A nanobody against a YdhG-like domain-containing protein

The surface covered by the starting nanobody on this YdhG-like domain-containing protein is a patch of aromatic and aliphatic side chains from strands and loops, bordered by charged residues and exposed backbone. All structures here are models, and every effect on binding is a prediction drawn from them, not a measurement.

Target sequence: MQRIEAKNIDEYLAAFNEPVKTHLIRLRETIRKAAPKAEEKMSYAIPTFFLGGKNLVHFAAFAKHIGFYPTPSAIAAFAKDLKAYPTSKGAVQFPLDKPLPLTLISKMVKYRVKENTALAARKKKKQS

Starting nanobody, numbered sequentially rather than by an antibody scheme: EVQLVESGGGLVQAGGSLRLSCVASGIDLEDSLNAWYRQPPGNERDWVATILGSRIAYADSVKGRFTVSRDNAKNTLYLQMNSLEPEDTATYYCWDLSYEIWGQGTLVTVSS

Predicted complex (target, then binder):
């Protein structure tokens, strides 16, 4: 039976063999450094970072790539930097046979941190 | 315009079966992560299952009873629900992560 449900990111990562596992570990560490206040959780059965009362980013391993889900706003904001990669409105694919673009990923995560933090501040103001 | 439309809900007796459909327009489900959620009356939405490429994951409460499949030619997700229990009573929602959209939901009522 395929690994169907992991309860946390550690369990998710444990289900993969090298070299995929190393890619996922590096991705997780890059996100942690870019978003030190974000919580780790599982959403949609995939690794998720949560900040400011909202999901921040997700990632998942596919057979030949890693899917990264920084939301539609980040995909749009980094469209020129993402031209080398297959994208959808809210997702980008990073091939497993090449190094992850960790500097670009870090920039996208920091962009999302600013967005989530700004939205949380606006909600507090409206309640006062 | 991107849309997800669920259907196939209804009233069914415990032990019965039901197949839900989620028809997508404006996106190709083959290239996306999709999930089924359910919201029991008076409760929050609970994750039921995820399909991502060829990988499928299920919540423990539905393993062995529910099956997700995708028909790429019809751009449709299915949720086959077998051995239904009254606790499965909920509004069932389809979700797409790449576009962050929900369908409108379809109500499933399981009577004892």
């Amino acid at each position: 039976m395929q690994r169907i449900e992991a309860k946390n990111i550690d369990e998710y990562l444990a289900a993969f063999n090298e070299p995929v596992k190393t890619h996922l570990i590096r991705l997780r560490e890059t996100i942690r450094k870019a978003a030190p206040k974000a919580e780790e959780k599982m959403s949609y059965a995939i690794p998720t970072f949560f900040l400011g009362g909202k999901n921040l980013v997700h990632f998942a391993a596919f057979a030949k790539h890693i899917g990264f889900y920084p939301t539609p706003s980040a995909i749009a904001a980094f469209a020129k930097d993402l031209k080398a990669y297959p994208t959808s409105k809210g997702a980008v694919q990073f091939p497993l046979d090449k190094p992850l673009p960790l500097t670009l990923i870090s920039k996208m995560v920091k962009y999302r941190v600013k967005e989530n933090t700004a939205l949380a501040a606006r909600k507090k103001k409206k309640q006062s | 315009e991107v849309q997800l439309v669920e259907s196939g809900g209804g009233l069914v007796q415990a032990g019965g079966s039901l197949r839900l459909s989620c028809v997508a327009s404006g996106i190709d489900l083959e290239d996306s992560l999709n999930a089924w959620y359910r919201q029991p009356p008076g409760n929050e939405r609970d994750w039921v299952a995820t399909i991502l490429g060829s990988r499928i994951a299920y919540a423990d409460s539905v393993k062995g009873r529910f099956t997700v499949s995708r028909d790429n030619a019809k751009n449709t997700l299915y949720l086959q629900m077998n051995s239904l229990e009254p606790e499965d009573t909920a509004t069932y929602y389809c979700w797409d992560l790449s576009y962050e959209i929900w369908g409108q939901g379809t109500l499933v009522t399981v009577s004892s």

The binder's Y37, W47, T50, W95 and L97 surround target Y44. Binder L33 rests on target I46, L52 on F62 and R55 on F16, while binder K63 forms a salt bridge with target E5. Each round alters the parent sequence, meaning the best design so far.

The first round combines Y58T in CDR2 with S98F in CDR3 and is predicted to impair binding. In the parent, binder Y58 only grazes target E5, while S98 makes a backbone-to-backbone hydrogen bond with target G90. The variant cannot be placed reliably, so crowding by the new ring is only a possibility. Both changes are dropped.

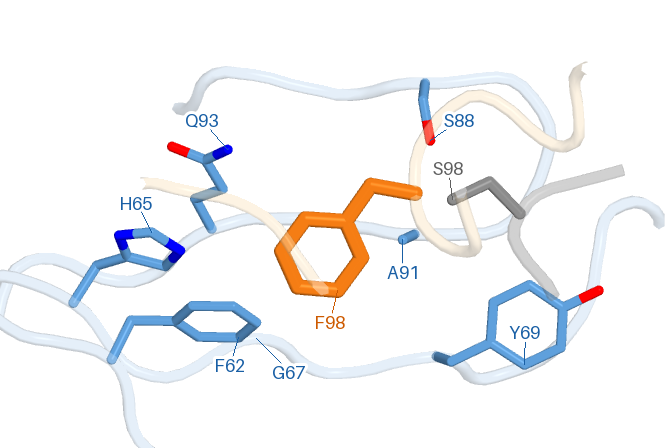
S98F near target Y69, S88 and A91, with the old side chain in gray, the new one in orange and target residues in blue. The close-ups each come from a single predicted structure, whose polar contacts are dashed; the text follows the consensus of the predictions, so the two can differ.

With G53A in CDR2 and S98T, predicted affinity decreases. Binder G53 had only slight contact with target F62, and the variant's position is uncertain. Each change adds just a methyl group, so one of these sites may have little room. The parent stays.

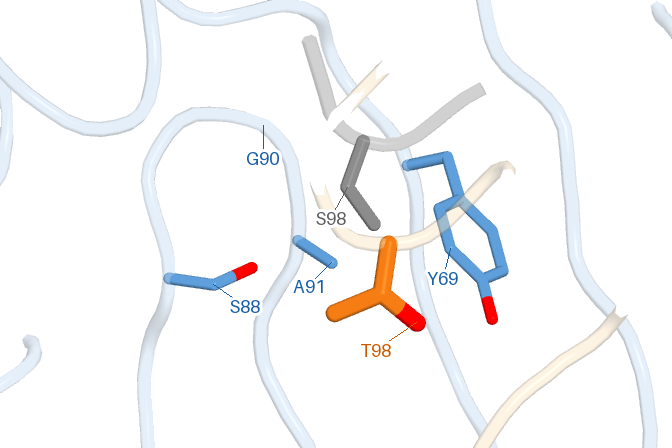
S98T with target Y69, S88, G90 and A91.

For G53F with S98Y, the predicted effect is negative, and again no dependable binding mode emerges. The pair is discarded. Enlarging binder residue 98 is common to these rounds, which suggests that its close approach to target G90 limits its size, although each had a second change.

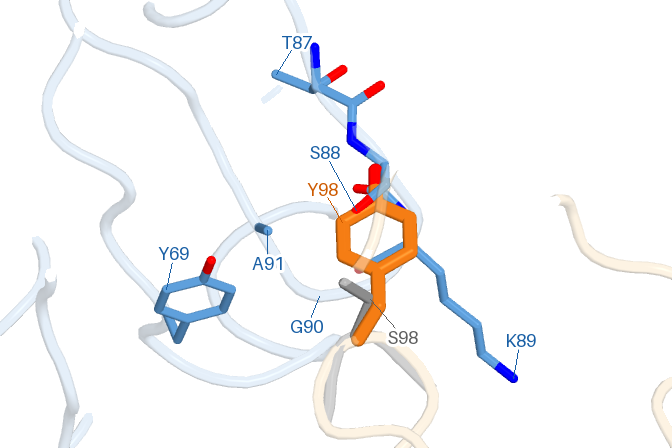
S98Y, laid onto the parent's pose, with target Y69 and T87 to A91.

Y99E, alone in CDR3, is predicted to improve binding and is carried forward. The tyrosine lay against target K89, whereas the glutamate hydrogen-bonds to that residue's backbone. Binder L97 loses target H58, but CDR2 gains contacts, including backbone pairing between binder I56 and target I4. The benefit may therefore reach beyond the local bond.

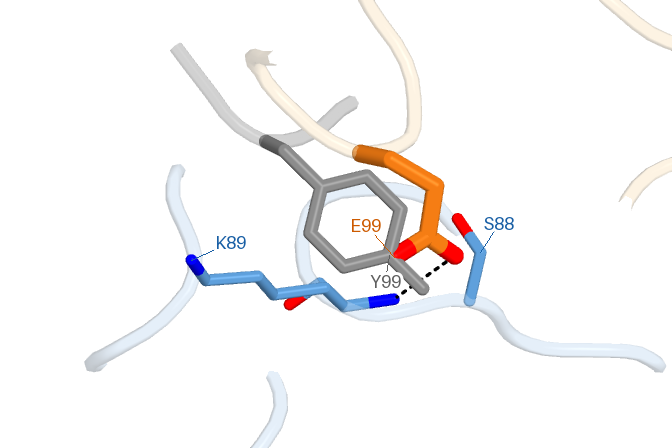
Y99E with target S88 and K89.

The modelled interface improves with S32H in CDR1 and S98A, and both enter the parent sequence. Binder residue 32 still just brushes target F62. A98 keeps the parent's hydrogen bonds to target S88 and G90, which use the binder's backbone and need no serine hydroxyl. No new contact explains the gain.

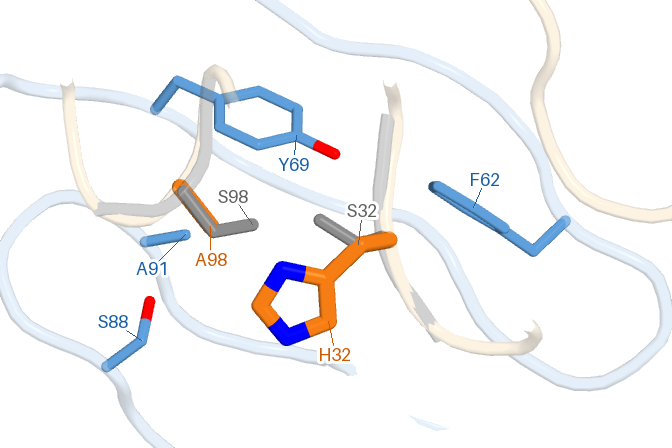
S98A and S32H with target F62, Y69, S88 and A91.

L97F with A98T, both in CDR3, is predicted to impair binding severely and is not kept. Binder L97 had fitted against target Y44 and Y69, next to the backbone bonds of A98, but the variant has no trustworthy placement. A rigid ring or a branched neighbor could disturb this close fit.

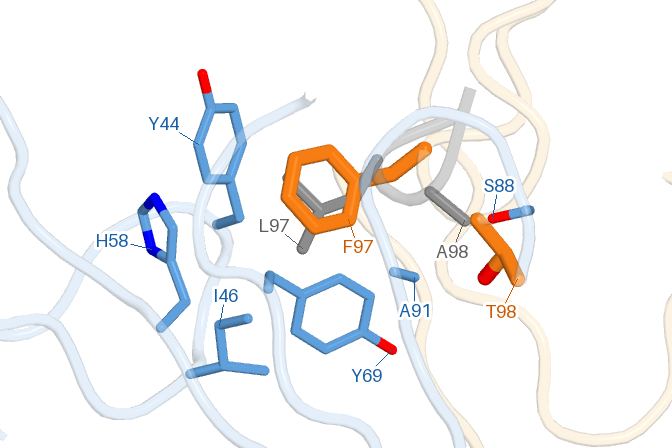
L97F and A98T with target Y44, I46, H58, Y69, S88 and A91.

When R55F and I56V are made in CDR2, predicted affinity decreases, so the parent stands. Binder residue 55 trades target I4 and F16 for A45. Residue 56 loses its contact with target M1 and its backbone bonds to Q2 and I4, retaining only a light touch on Q2 and R3. The lost pairing is a plausible cause.

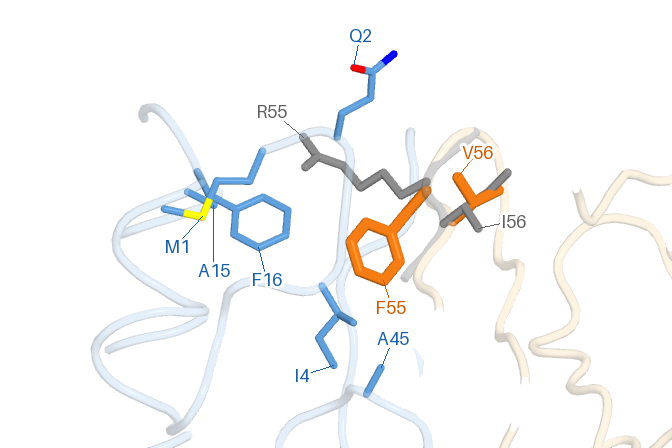
R55F and I56V with target M1, Q2, I4, A15, F16 and A45.

L52M in CDR2 leaves predicted affinity essentially unchanged and is not adopted. Methionine keeps the contact with target F62 and also reaches I46, but the extra reach brings no evident benefit.

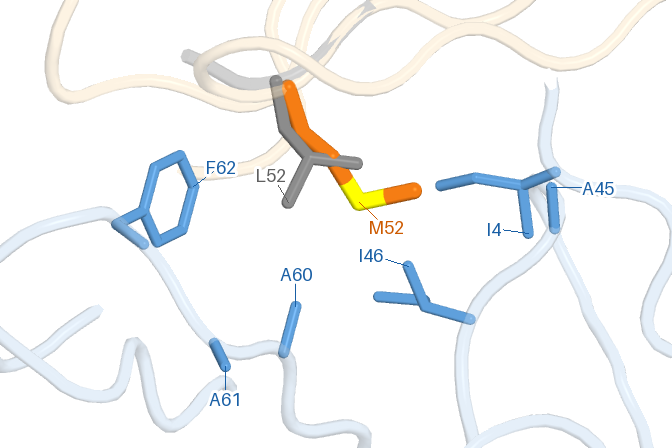
L52M with target I4, A45, I46 and A60 to F62.

Pairing S54R with I56V in CDR2 has a positive predicted effect, and both are retained. Binder R54 keeps the serine's backbone bond to target Q2, and neighboring R55 gains a hydrogen bond to Q2. This time V56 preserves the pairing with target Q2 and I4, touching R3 as well as M1. Valine is thus compatible with this strand-like arrangement.

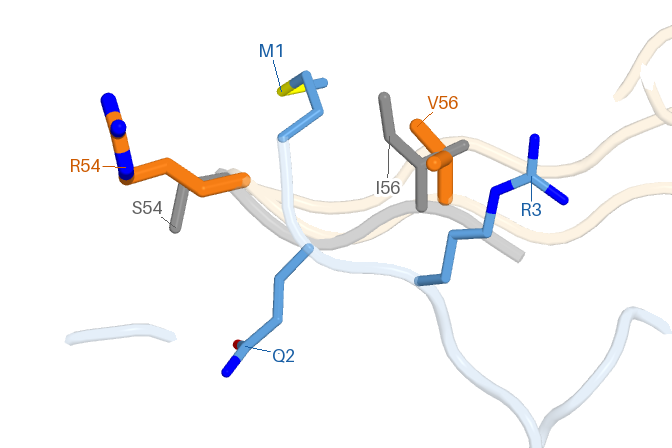
I56V and S54R with target M1, Q2 and R3.

With A57S in CDR2 and E100I in CDR3, the modelled interface deteriorates, and neither is kept. Binder S57 adds a hydrogen bond to the backbone of target I4, and I100 meets target P72 as the glutamate did. However, binder Y37 and W47 lose target Y44, and W47 also loses A45. Those framework losses may outweigh the new bond.

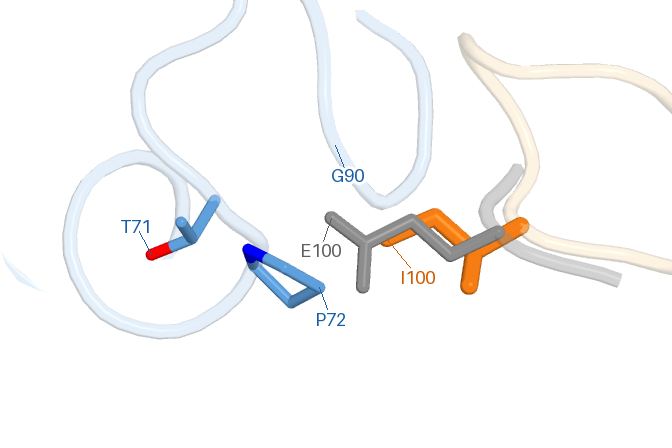
E100I with target T71, P72 and G90.

The next round joins L52V, G53R and R55F in CDR2 with L97M in CDR3. Predicted affinity increases, and this becomes the parent sequence. Binder V52 holds on to target F62, while R53 lies against F62 and A63 and bonds through its backbone to R3. F55 gives up arginine's bond to target Q2 but nestles among I4, A6, Y12, A15 and F16, a hydrophobic cluster suited to a phenyl ring. Flexible M97 adds target I46 and H58 to Y44 and Y69.

No single change can take the credit. Still, F55 sits quite differently than in its earlier appearance, suggesting that its fit depends on its neighbors.

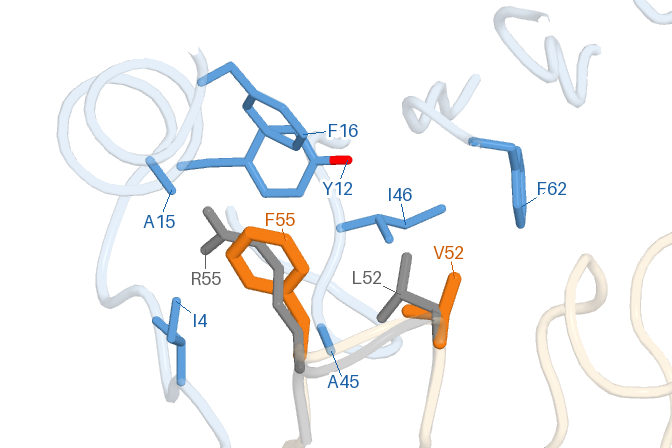
R55F and L52V, with the old binder laid onto the new pose, beside target I4, Y12, A15, F16, A45, I46 and F62.

For I51V and Y58P in CDR2, the predicted effect is neutral, and the parent is unchanged. Binder residue 51 loses a faint contact with target R3, and proline skims target E5 as tyrosine did. Both side chains appear peripheral here.

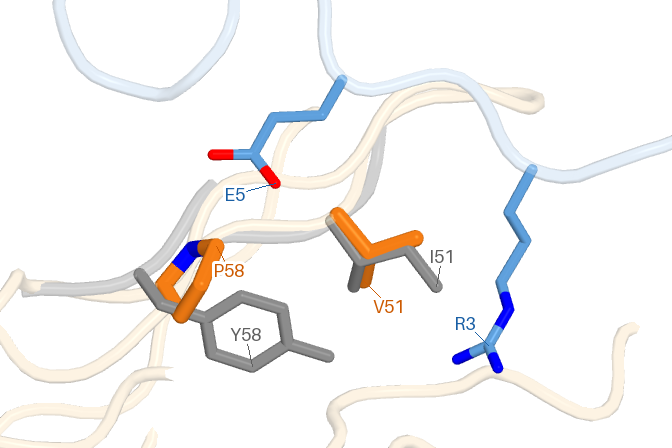
Y58P and I51V with target R3 and E5.

Together, D31L, T50W, V56Y and W95Y are predicted to impair binding sharply and are rejected. In the parent, binder D31 in CDR1 meets target H65, T50 and V56 in CDR2 meet Y44 and A45 and the N-terminal segment respectively, and W95 in CDR3 lies on Y44. The variant's placement is unreliable. Large rings at 50 and 56 could obstruct these contacts, but the cause cannot be isolated.

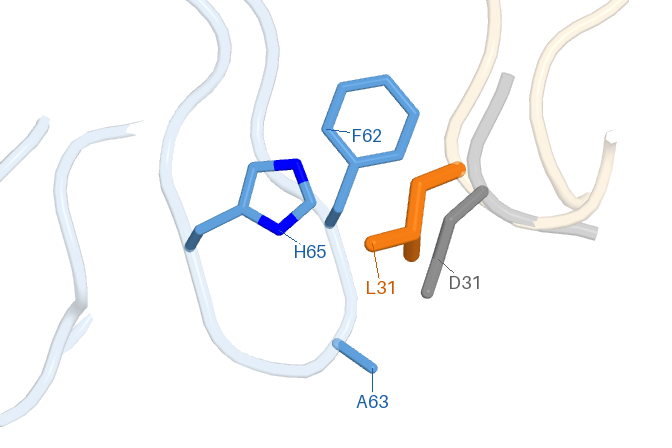
D31L, laid onto the parent's pose, with target F62, A63 and H65.

Predicted affinity decreases steeply with L33F in CDR1 and E99G in CDR3, so both are set aside. Binder F33 adds target F62 to Y44 and I46, while G99 loses the glutamate's by now slight contacts with S88 and K89. Elsewhere, target Y44 loses its hydrogen bond to binder Y37 and its contact with W95, and binder R54 slips off target A15. The larger ring may disturb the fit around Y44, or glycine may loosen CDR3.

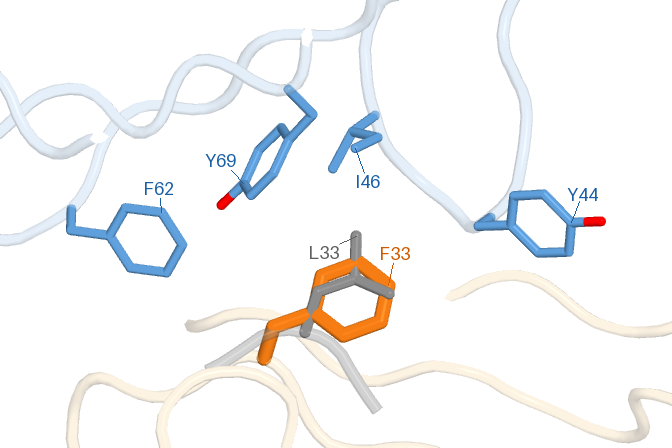
L33F with target Y44, I46, F62 and Y69.

E30L and N34V in CDR1 are predicted to improve binding and are carried forward. Neither old residue had a lasting target contact, and of the new ones only L30 grazes target F62. Binder R53 shifts its hydrogen bonding from target R3 to the F62 backbone, I51 settles against R3, and V52 replaces M97 against I46. The gain is probably indirect, perhaps through loop shape.

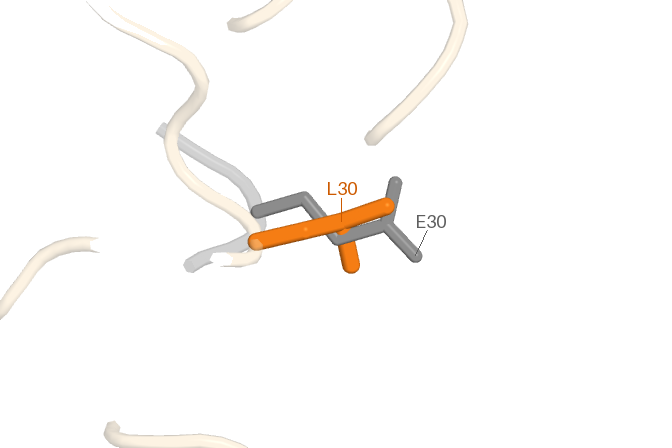
E30L, with no target residue close enough to be drawn.

L33I in CDR1 with R54L in CDR2 makes little difference to predicted binding, and the parent is retained. Binder I33 keeps target I46 and exchanges Y44 for F62 and Y69, while binder A35 moves onto Y44. L54 loses arginine's bond to the backbone of target A15 but still pairs with I4, hinting that the backbone matters most at this position.

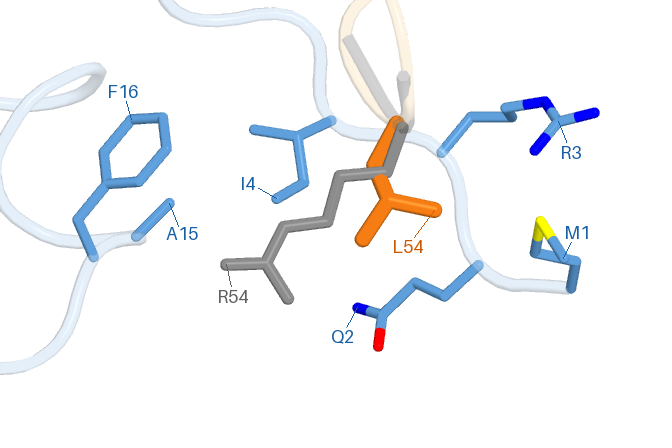
R54L with target M1 to I4, A15 and F16.

The best design overall comes from the E30L and N34V round. Its modelled interface is confident, and it is predicted to bind far better than the starting nanobody.

Final sequence: EVQLVESGGGLVQAGGSLRLSCVASGIDLLDHLVAWYRQPPGNERDWVATIVRRFVAYADSVKGRFTVSRDNAKNTLYLQMNSLEPEDTATYYCWDMAEEIWGQGTLVTVSS

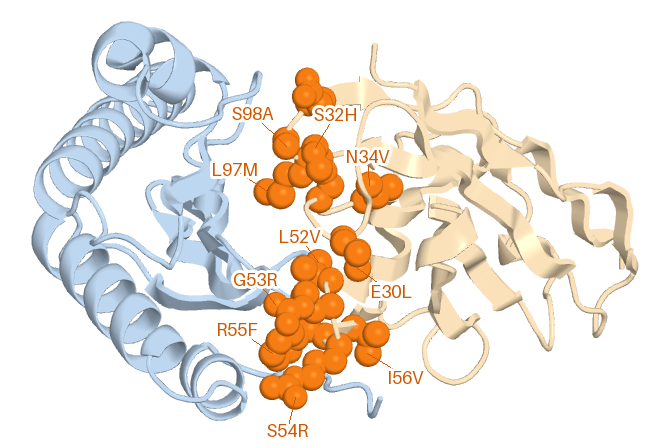
The final complex, with the target in pale blue, the binder in pale orange and side chains that differ from the start as orange spheres.

The predictions favor a binder that encloses target Y44, using aromatic Y37, W47 and W95, small T50, and aliphatic L33 and M97. They favor backbone pairing on either side: binder 54 and 56 with target I4, and a small residue at 98 with target S88 to G90. In the best design, a phenyl ring at 55 occupies the cluster around target Y12 and F16, a modest hydrophobic residue at 52 and R53 cover target F62, and K63 pairs with target E5. Glutamate is preferred to tyrosine at 99, near target K89.

The models argue against anything larger than serine at 98 and counsel caution with new rings at 33, 50, 56 and 97, although all were tried alongside other changes. Above all, they disfavor adding a contact at the cost of the enclosure of target Y44 or the backbone pairing.